The target was a tail fiber assembly protein from Enterobacteriaceae.

Target sequence: MKEYITLNEQGFAETSGWIVCYLTKPDGEYIGFIDEFIPATAGLPAGAYIDEPPADEAGKAIIRVGDKWELVDDHRGETVYSTESGQPIEVKNLGDYPDNTTPLAPATPFDNWNGDAWVTDEAKLKAAKIAEAEFRKAQLRAQADSEIVWRQYAVDRQKATDEEAAALTEWQDYRLDLMRVDTLKPVWPTPPGELAS

Starting minibinder: MTEEEKEELIKDLKEIYKLYKEINNDEDYIEKFKKLKEILKKYKNFDYEKDIYELVHIAKKEGDDELEILAAALIAAFFYSLNEYWERFLQ

Every structure and every verdict on binding came from prediction, not measurement.

## Design 1

In the binder, Y20P replaced a tyrosine that hydrogen-bonded to target Glu134 and lay against Phe135, K60L removed a hydrogen bond to target Asn112, and F78M altered a residue grazing target Gln139. Checked in silico, the design looked like a severe downgrade. No reliable complex emerged; proline may have disrupted the binder's first helix.

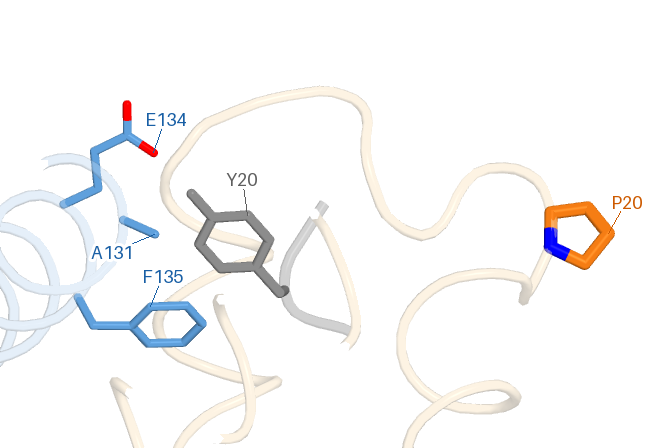
Y20P, overlaid on the parent's pose, with the old side chain gray, the new orange, and target Ala131, Glu134 and Phe135 blue. In every panel, a dashed line is a polar contact in that particular model; the discussion ignores those that don't recur across predictions.

## Design 2

L36Q changed a residue brushing target Phe135, K60M the partner of target Asn112, and E68N a glutamate that met target Phe110 and salt-bridged Lys124. This binder was predicted to bind far more loosely. It could not be placed confidently, perhaps because two polar links went at once.

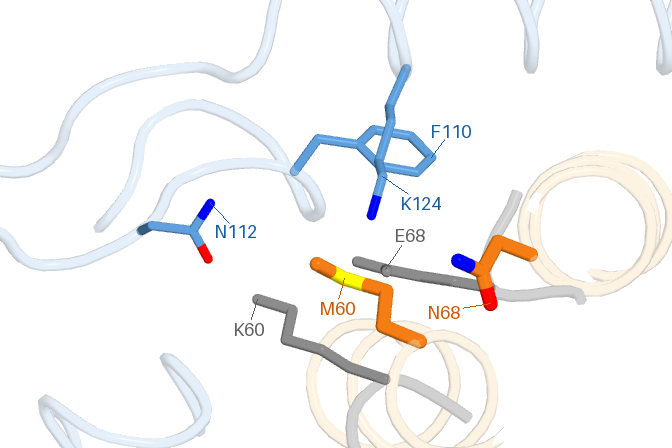
E68N and K60M beside target Phe110, Asn112 and Lys124.

## Design 3

Y53Q removed a ring resting on target Gly86, Pro106, Thr108 and Pro109. I69T shortened a residue spanning target Lys124, Ala127 and Ala128, and L70V one grazing Ala131. Predicted binding suffered. Binder Gln53 only skimmed the loops, Thr69 kept just target Ala127, and Val70 lost contact, suggesting too little nonpolar surface was buried.

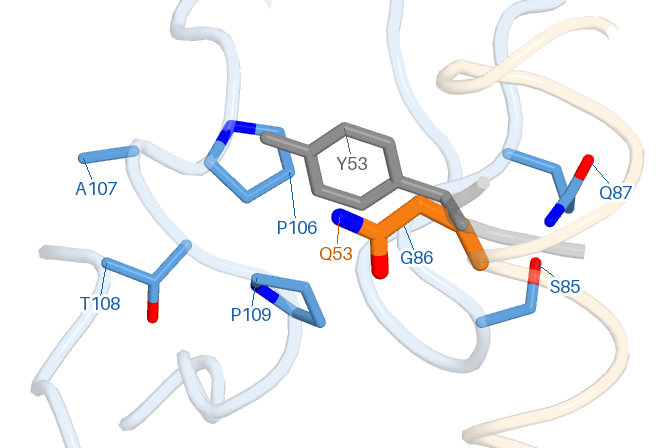
Y53Q between target Ser85–Gln87 and Pro106–Pro109.

## Design 4

V56A trimmed a contact with target Pro109, while I23M and S81V changed residues lightly touching the target, the first at Ala138 and Arg141, the second at Glu132. In silico, this looked like a downgrade. The pose was uncertain, so thinner cover over target Pro109 was only a possible cause.

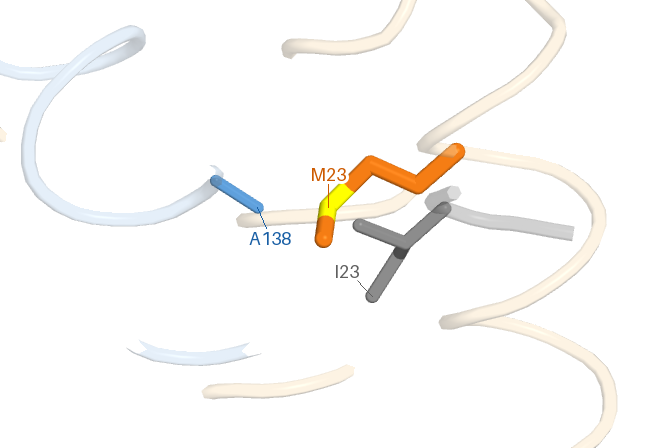
I23M near target Ala138.

## Design 5

Y20M replaced the tyrosine at target Glu134 and Phe135, L70K a leucine grazing target Ala131, and L74I one against target Phe135. The design was predicted to bind more tightly and became the parent. Binder Met20 and Ile74 still met target Phe135, while binder Lys70 lay along target Ala131 and salt-bridged Glu134. That charge pair plausibly outweighed the lost hydrogen bond.

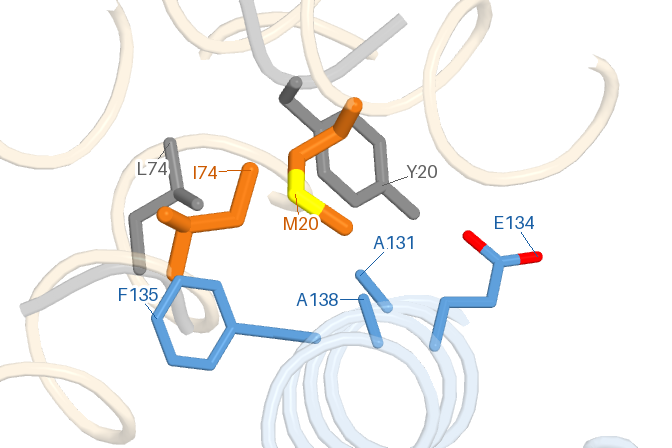
Y20M and L74I around target Glu134 and Phe135.

## Design 6

K50T shortened a lysine brushing target Gln87 and Pro88; D51N and A76I changed residues without steady contacts. Computed binding declined. Binder Thr50 grazed only target Gln87, and binder Ile76 just reached target Glu132. Binder Val56 slipped off target Phe110, a possible source of the loss.

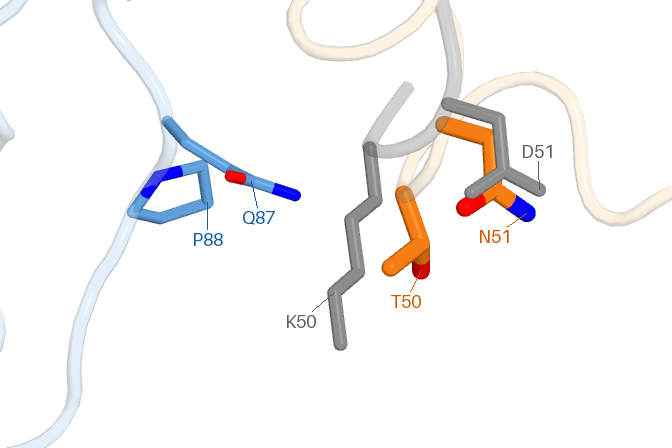
K50T and D51N near target Gln87 and Pro88.

## Design 7

M20K, H57K and S81D put charges at positions that respectively met target Phe135, met Ser85 and grazed Gln139. The computed result was a steep downgrade. No dependable pose emerged, though a charged amine was probably a poor substitute for methionine's nonpolar tip.

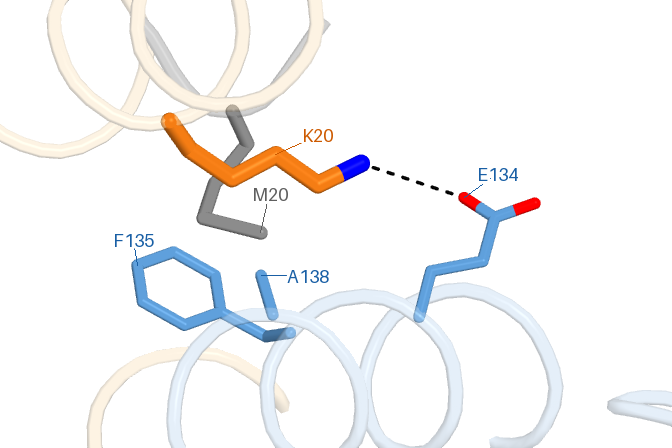
M20K beside target Glu134, Phe135 and Ala138.

## Design 8

F33L removed a ring from target Ala138, Gln139 and Ala142, and Y53E another from the loops around target Pro109. K70R changed the partner of target Glu134. Much looser binding was predicted. The complex was unresolved, but losing two broad aromatic contacts seemed the likeliest cause.

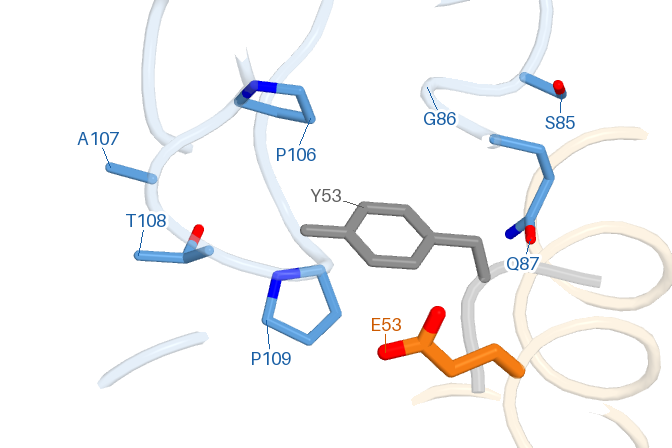
Y53E between target Ser85–Gln87 and Pro106–Pro109.

## Design 9

I23V shortened a residue grazing target Ala138 and Arg141. Y29W replaced a tyrosine hydrogen-bonded to target Asp145 and the Arg141 backbone, and I69D the isoleucine on target Lys124, Ala127 and Ala128. Modelled binding suffered badly. Binder Trp29 stayed in contact, but Asp69 scarcely reached the target, and binder Ile74 and Phe78 left target Phe135. A carboxylate facing alanines may have loosened the binder's fourth helix.

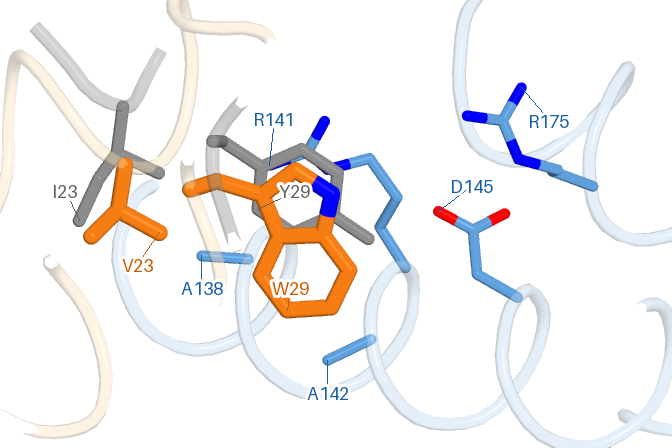
Y29W and I23V near target Ala138, Arg141, Ala142 and Asp145.

## Design 10

V56I enlarged a residue on target Pro109 and Phe110, H57K changed the neighbor of target Ser85, and A73I added bulk against target Ala128, Ala131 and Glu132. Checked computationally, it looked like a step down. Binder Lys57 and Ile73 kept those contacts, but Ile56 held its partners only lightly and Tyr53 lost target Thr108, suggesting a poorer fit along that loop.

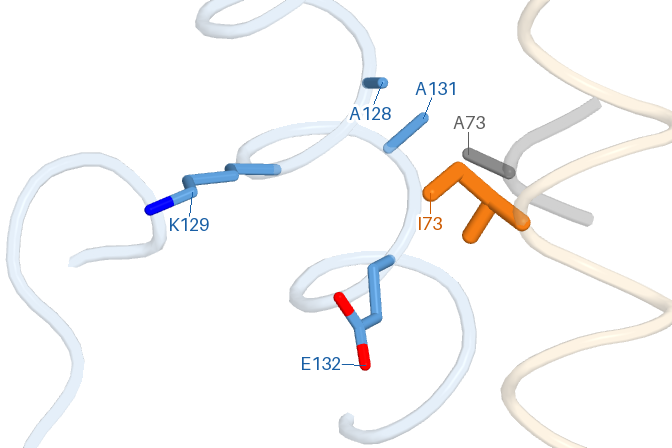
A73I against target Ala128, Ala131 and Glu132.

## Design 11

Y29S removed the ring from target Arg141, Ala142 and Asp145, while Y17I and A76I changed residues lacking steady contacts. This binder was predicted to hold the target more tightly and became the parent. The pose shifted, with binder Ile76 grazing target Glu132 and neither Ile17 nor Ser29 of the binder steadily engaged. The contacts did not explain the gain.

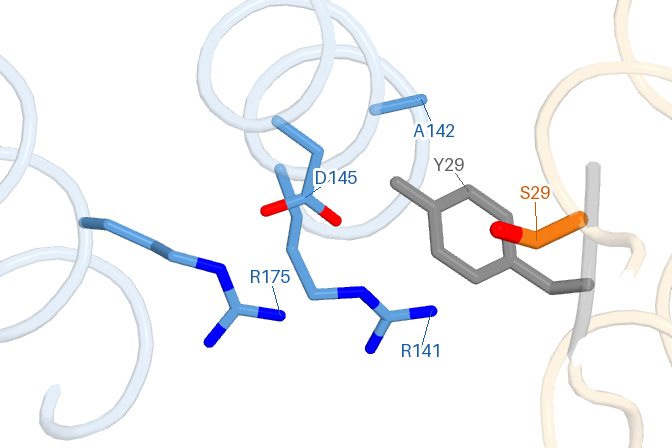
Y29S near target Arg141, Ala142 and Asp145.

## Design 12

K50Y changed a residue on target Pro88, D65E the salt-bridge partner of target Lys124, and A73I the alanine on target Ala131 and Glu132. Predicted binding was essentially unaffected, and the parent stayed. All three kept their neighbors, though the salt bridge disappeared. Binder Ile73 added target Ala128 while binder Ile74 left target Phe135, so gains and losses may have cancelled.

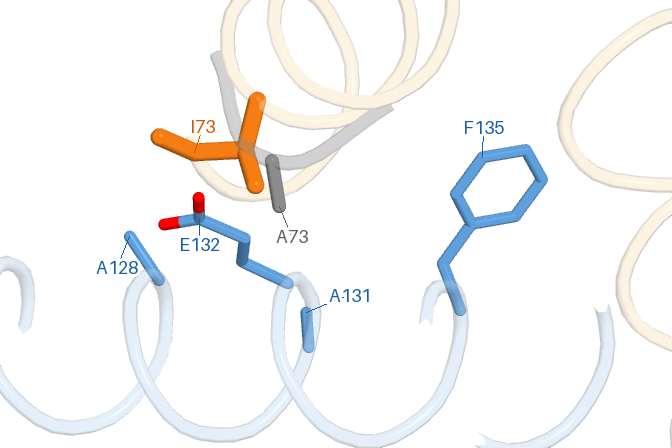
A73I among target Ala128, Ala131, Glu132 and Phe135.

## Design 13

K60L and D65Q removed polar links to target Asn112 and Lys124, and I76N changed a residue grazing target Glu132. In silico it looked like a wash, and the parent was kept. Binder Leu60 and Gln65 made little or no contact, but Asn76 met target Glu132, and contacts formed elsewhere with target Phe110 and Val149. Both polar links appeared replaceable.

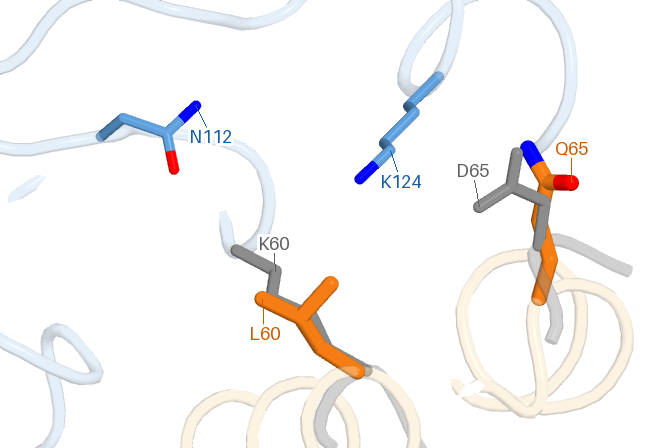
K60L and D65Q near target Asn112 and Lys124.

## Design 14

F33L took the ring off target Ala138, Gln139 and Ala142, E68A removed the glutamate at target Phe110 and Lys124, and I76V shortened a residue grazing target Glu132. Binding was expected to be looser. Binder Leu33 only brushed its patch, and Ala68 and Val76 lost touch with the target, suggesting insufficient reach.

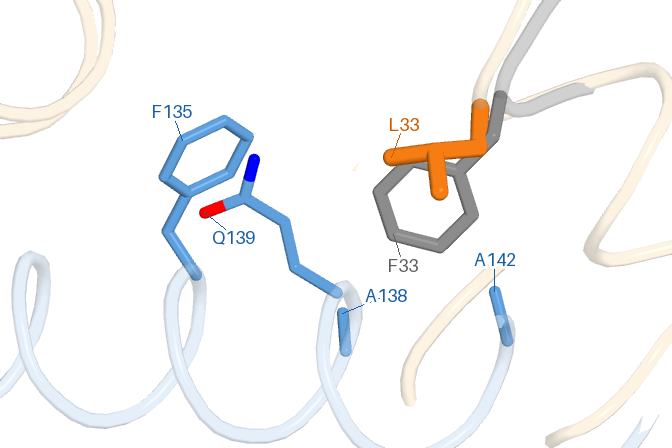
F33L facing target Ala138, Gln139 and Ala142.

## Design 15

F33Y added a hydroxyl to the ring on target Ala138, Gln139 and Ala142; D51N and A72V changed residues without steady contacts. Predicted binding improved, making this the parent. Binder Tyr33 kept target Gln139 and Ala142, binder Asn51 stayed unengaged, and Val72 reached target Pro109 and Phe110. Filling that nonpolar gap plausibly helped, although no mutation was tested alone.

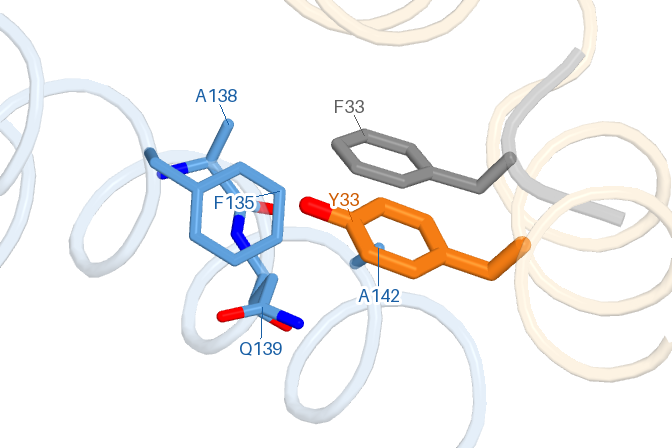
F33Y facing target Ala138, Gln139 and Ala142.

## Design 16

H57K changed the contact with target Ser85, V72L that with Pro109 and Phe110, and A77G that with Glu132. In silico, this looked like a major downgrade. Binder Lys57 disengaged, Gly77 scarcely made contact, and both Leu72 and Val56 lost target Pro109. Leucine may have fitted poorly, and glycine may have destabilized its helix.

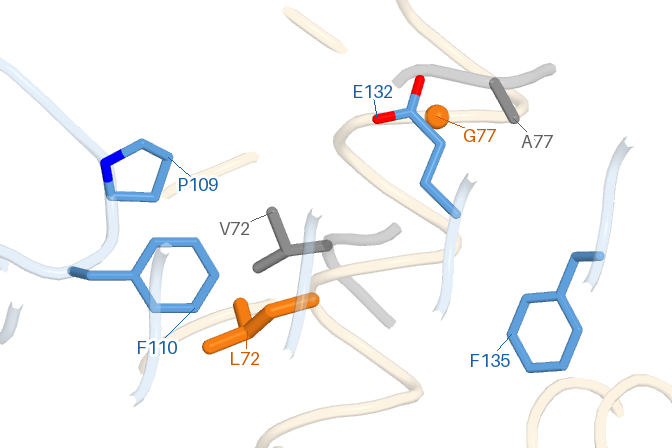
V72L and A77G with target Pro109, Phe110, Glu132 and Phe135.

## Design 17

H57D and A77V altered residues on target Ser85 and Glu132 respectively, and S81D one with no steady partner. The design was predicted to bind much like the parent, which was retained. Binder Asp57 and Val77 kept their contacts, the latter adding target Phe135, so these positions appeared to tolerate some variation.

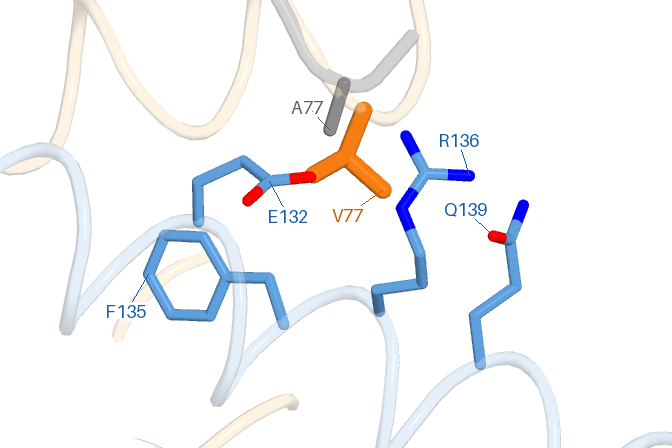
A77V beside target Glu132 and Phe135.

## Design 18

Y33R replaced the ring on target Gln139 and Ala142, I52K the isoleucine on target Pro109, and A73L the alanine on target Ala131 and Glu132. Computed binding suffered greatly. In a shifted pose, binder Arg33 lost contact and Leu73 met target Ala131 and Phe135. Target Pro109 kept binder Lys52 but lost Val72. Losing the ring while adding charge and bulk probably unseated the binder.

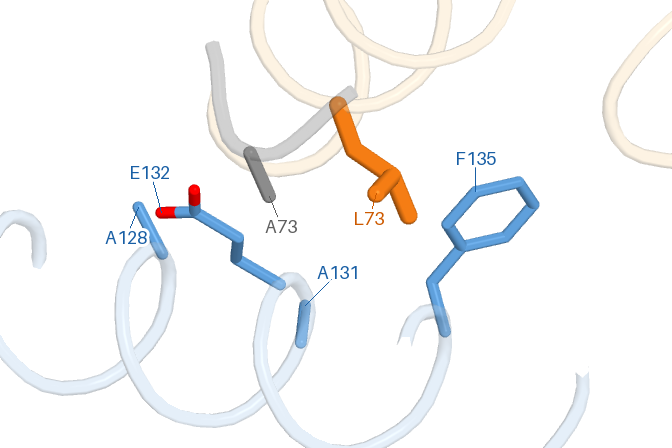
A73L among target Ala128, Ala131, Glu132 and Phe135.

## The final binder

Design 15 was best overall, carrying Y17I, Y20M, Y29S, F33Y, D51N, L70K, A72V, L74I and A76I. It was predicted to bind far better than the start, with moderate confidence in its interface.

Final sequence: MTEEEKEELIKDLKEIIKLMKEINNDEDSIEKYKKLKEILKKYKNFDYEKNIYELVHIAKKEGDDELEIKAVAIIIAFFYSLNEYWERFLQ

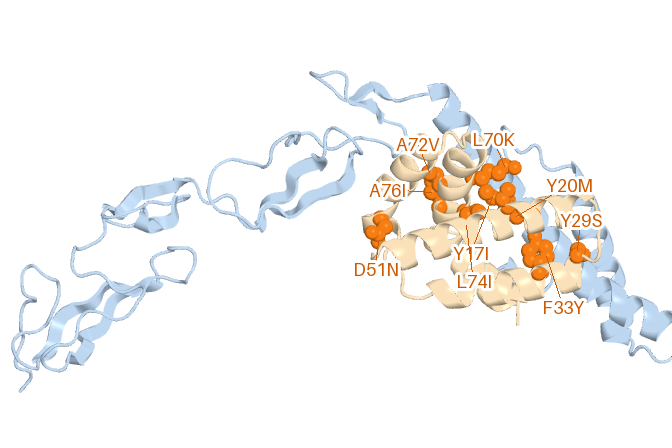
The final complex, with the target pale blue, the binder pale orange and the mutated side chains as orange spheres.

Because mutations came in threes, preferences at single positions remained inferences. The predictions favored close nonpolar cover around target Pro109 and Phe110, supplied by binder Ile52, Tyr53, Val56 and Val72. Along the target's helix, they favored binder Glu68 paired with target Lys124, binder Ile69 over target Ala127 and Ala128, binder Met20 on target Phe135, and an aromatic ring at binder position 33 against target Gln139 and Ala142. Binder Lys70 arrived with a gain, though its salt bridge was not among the final contacts.

The polar links from binder positions 60 and 65 and the ring at 29 appeared dispensable. The predictions disfavored designs that lost the rings at binder positions 33 or 53, shortened 68, put charge at 20, 52 or 69, placed lysine at 57, or introduced proline or glycine into a contact helix.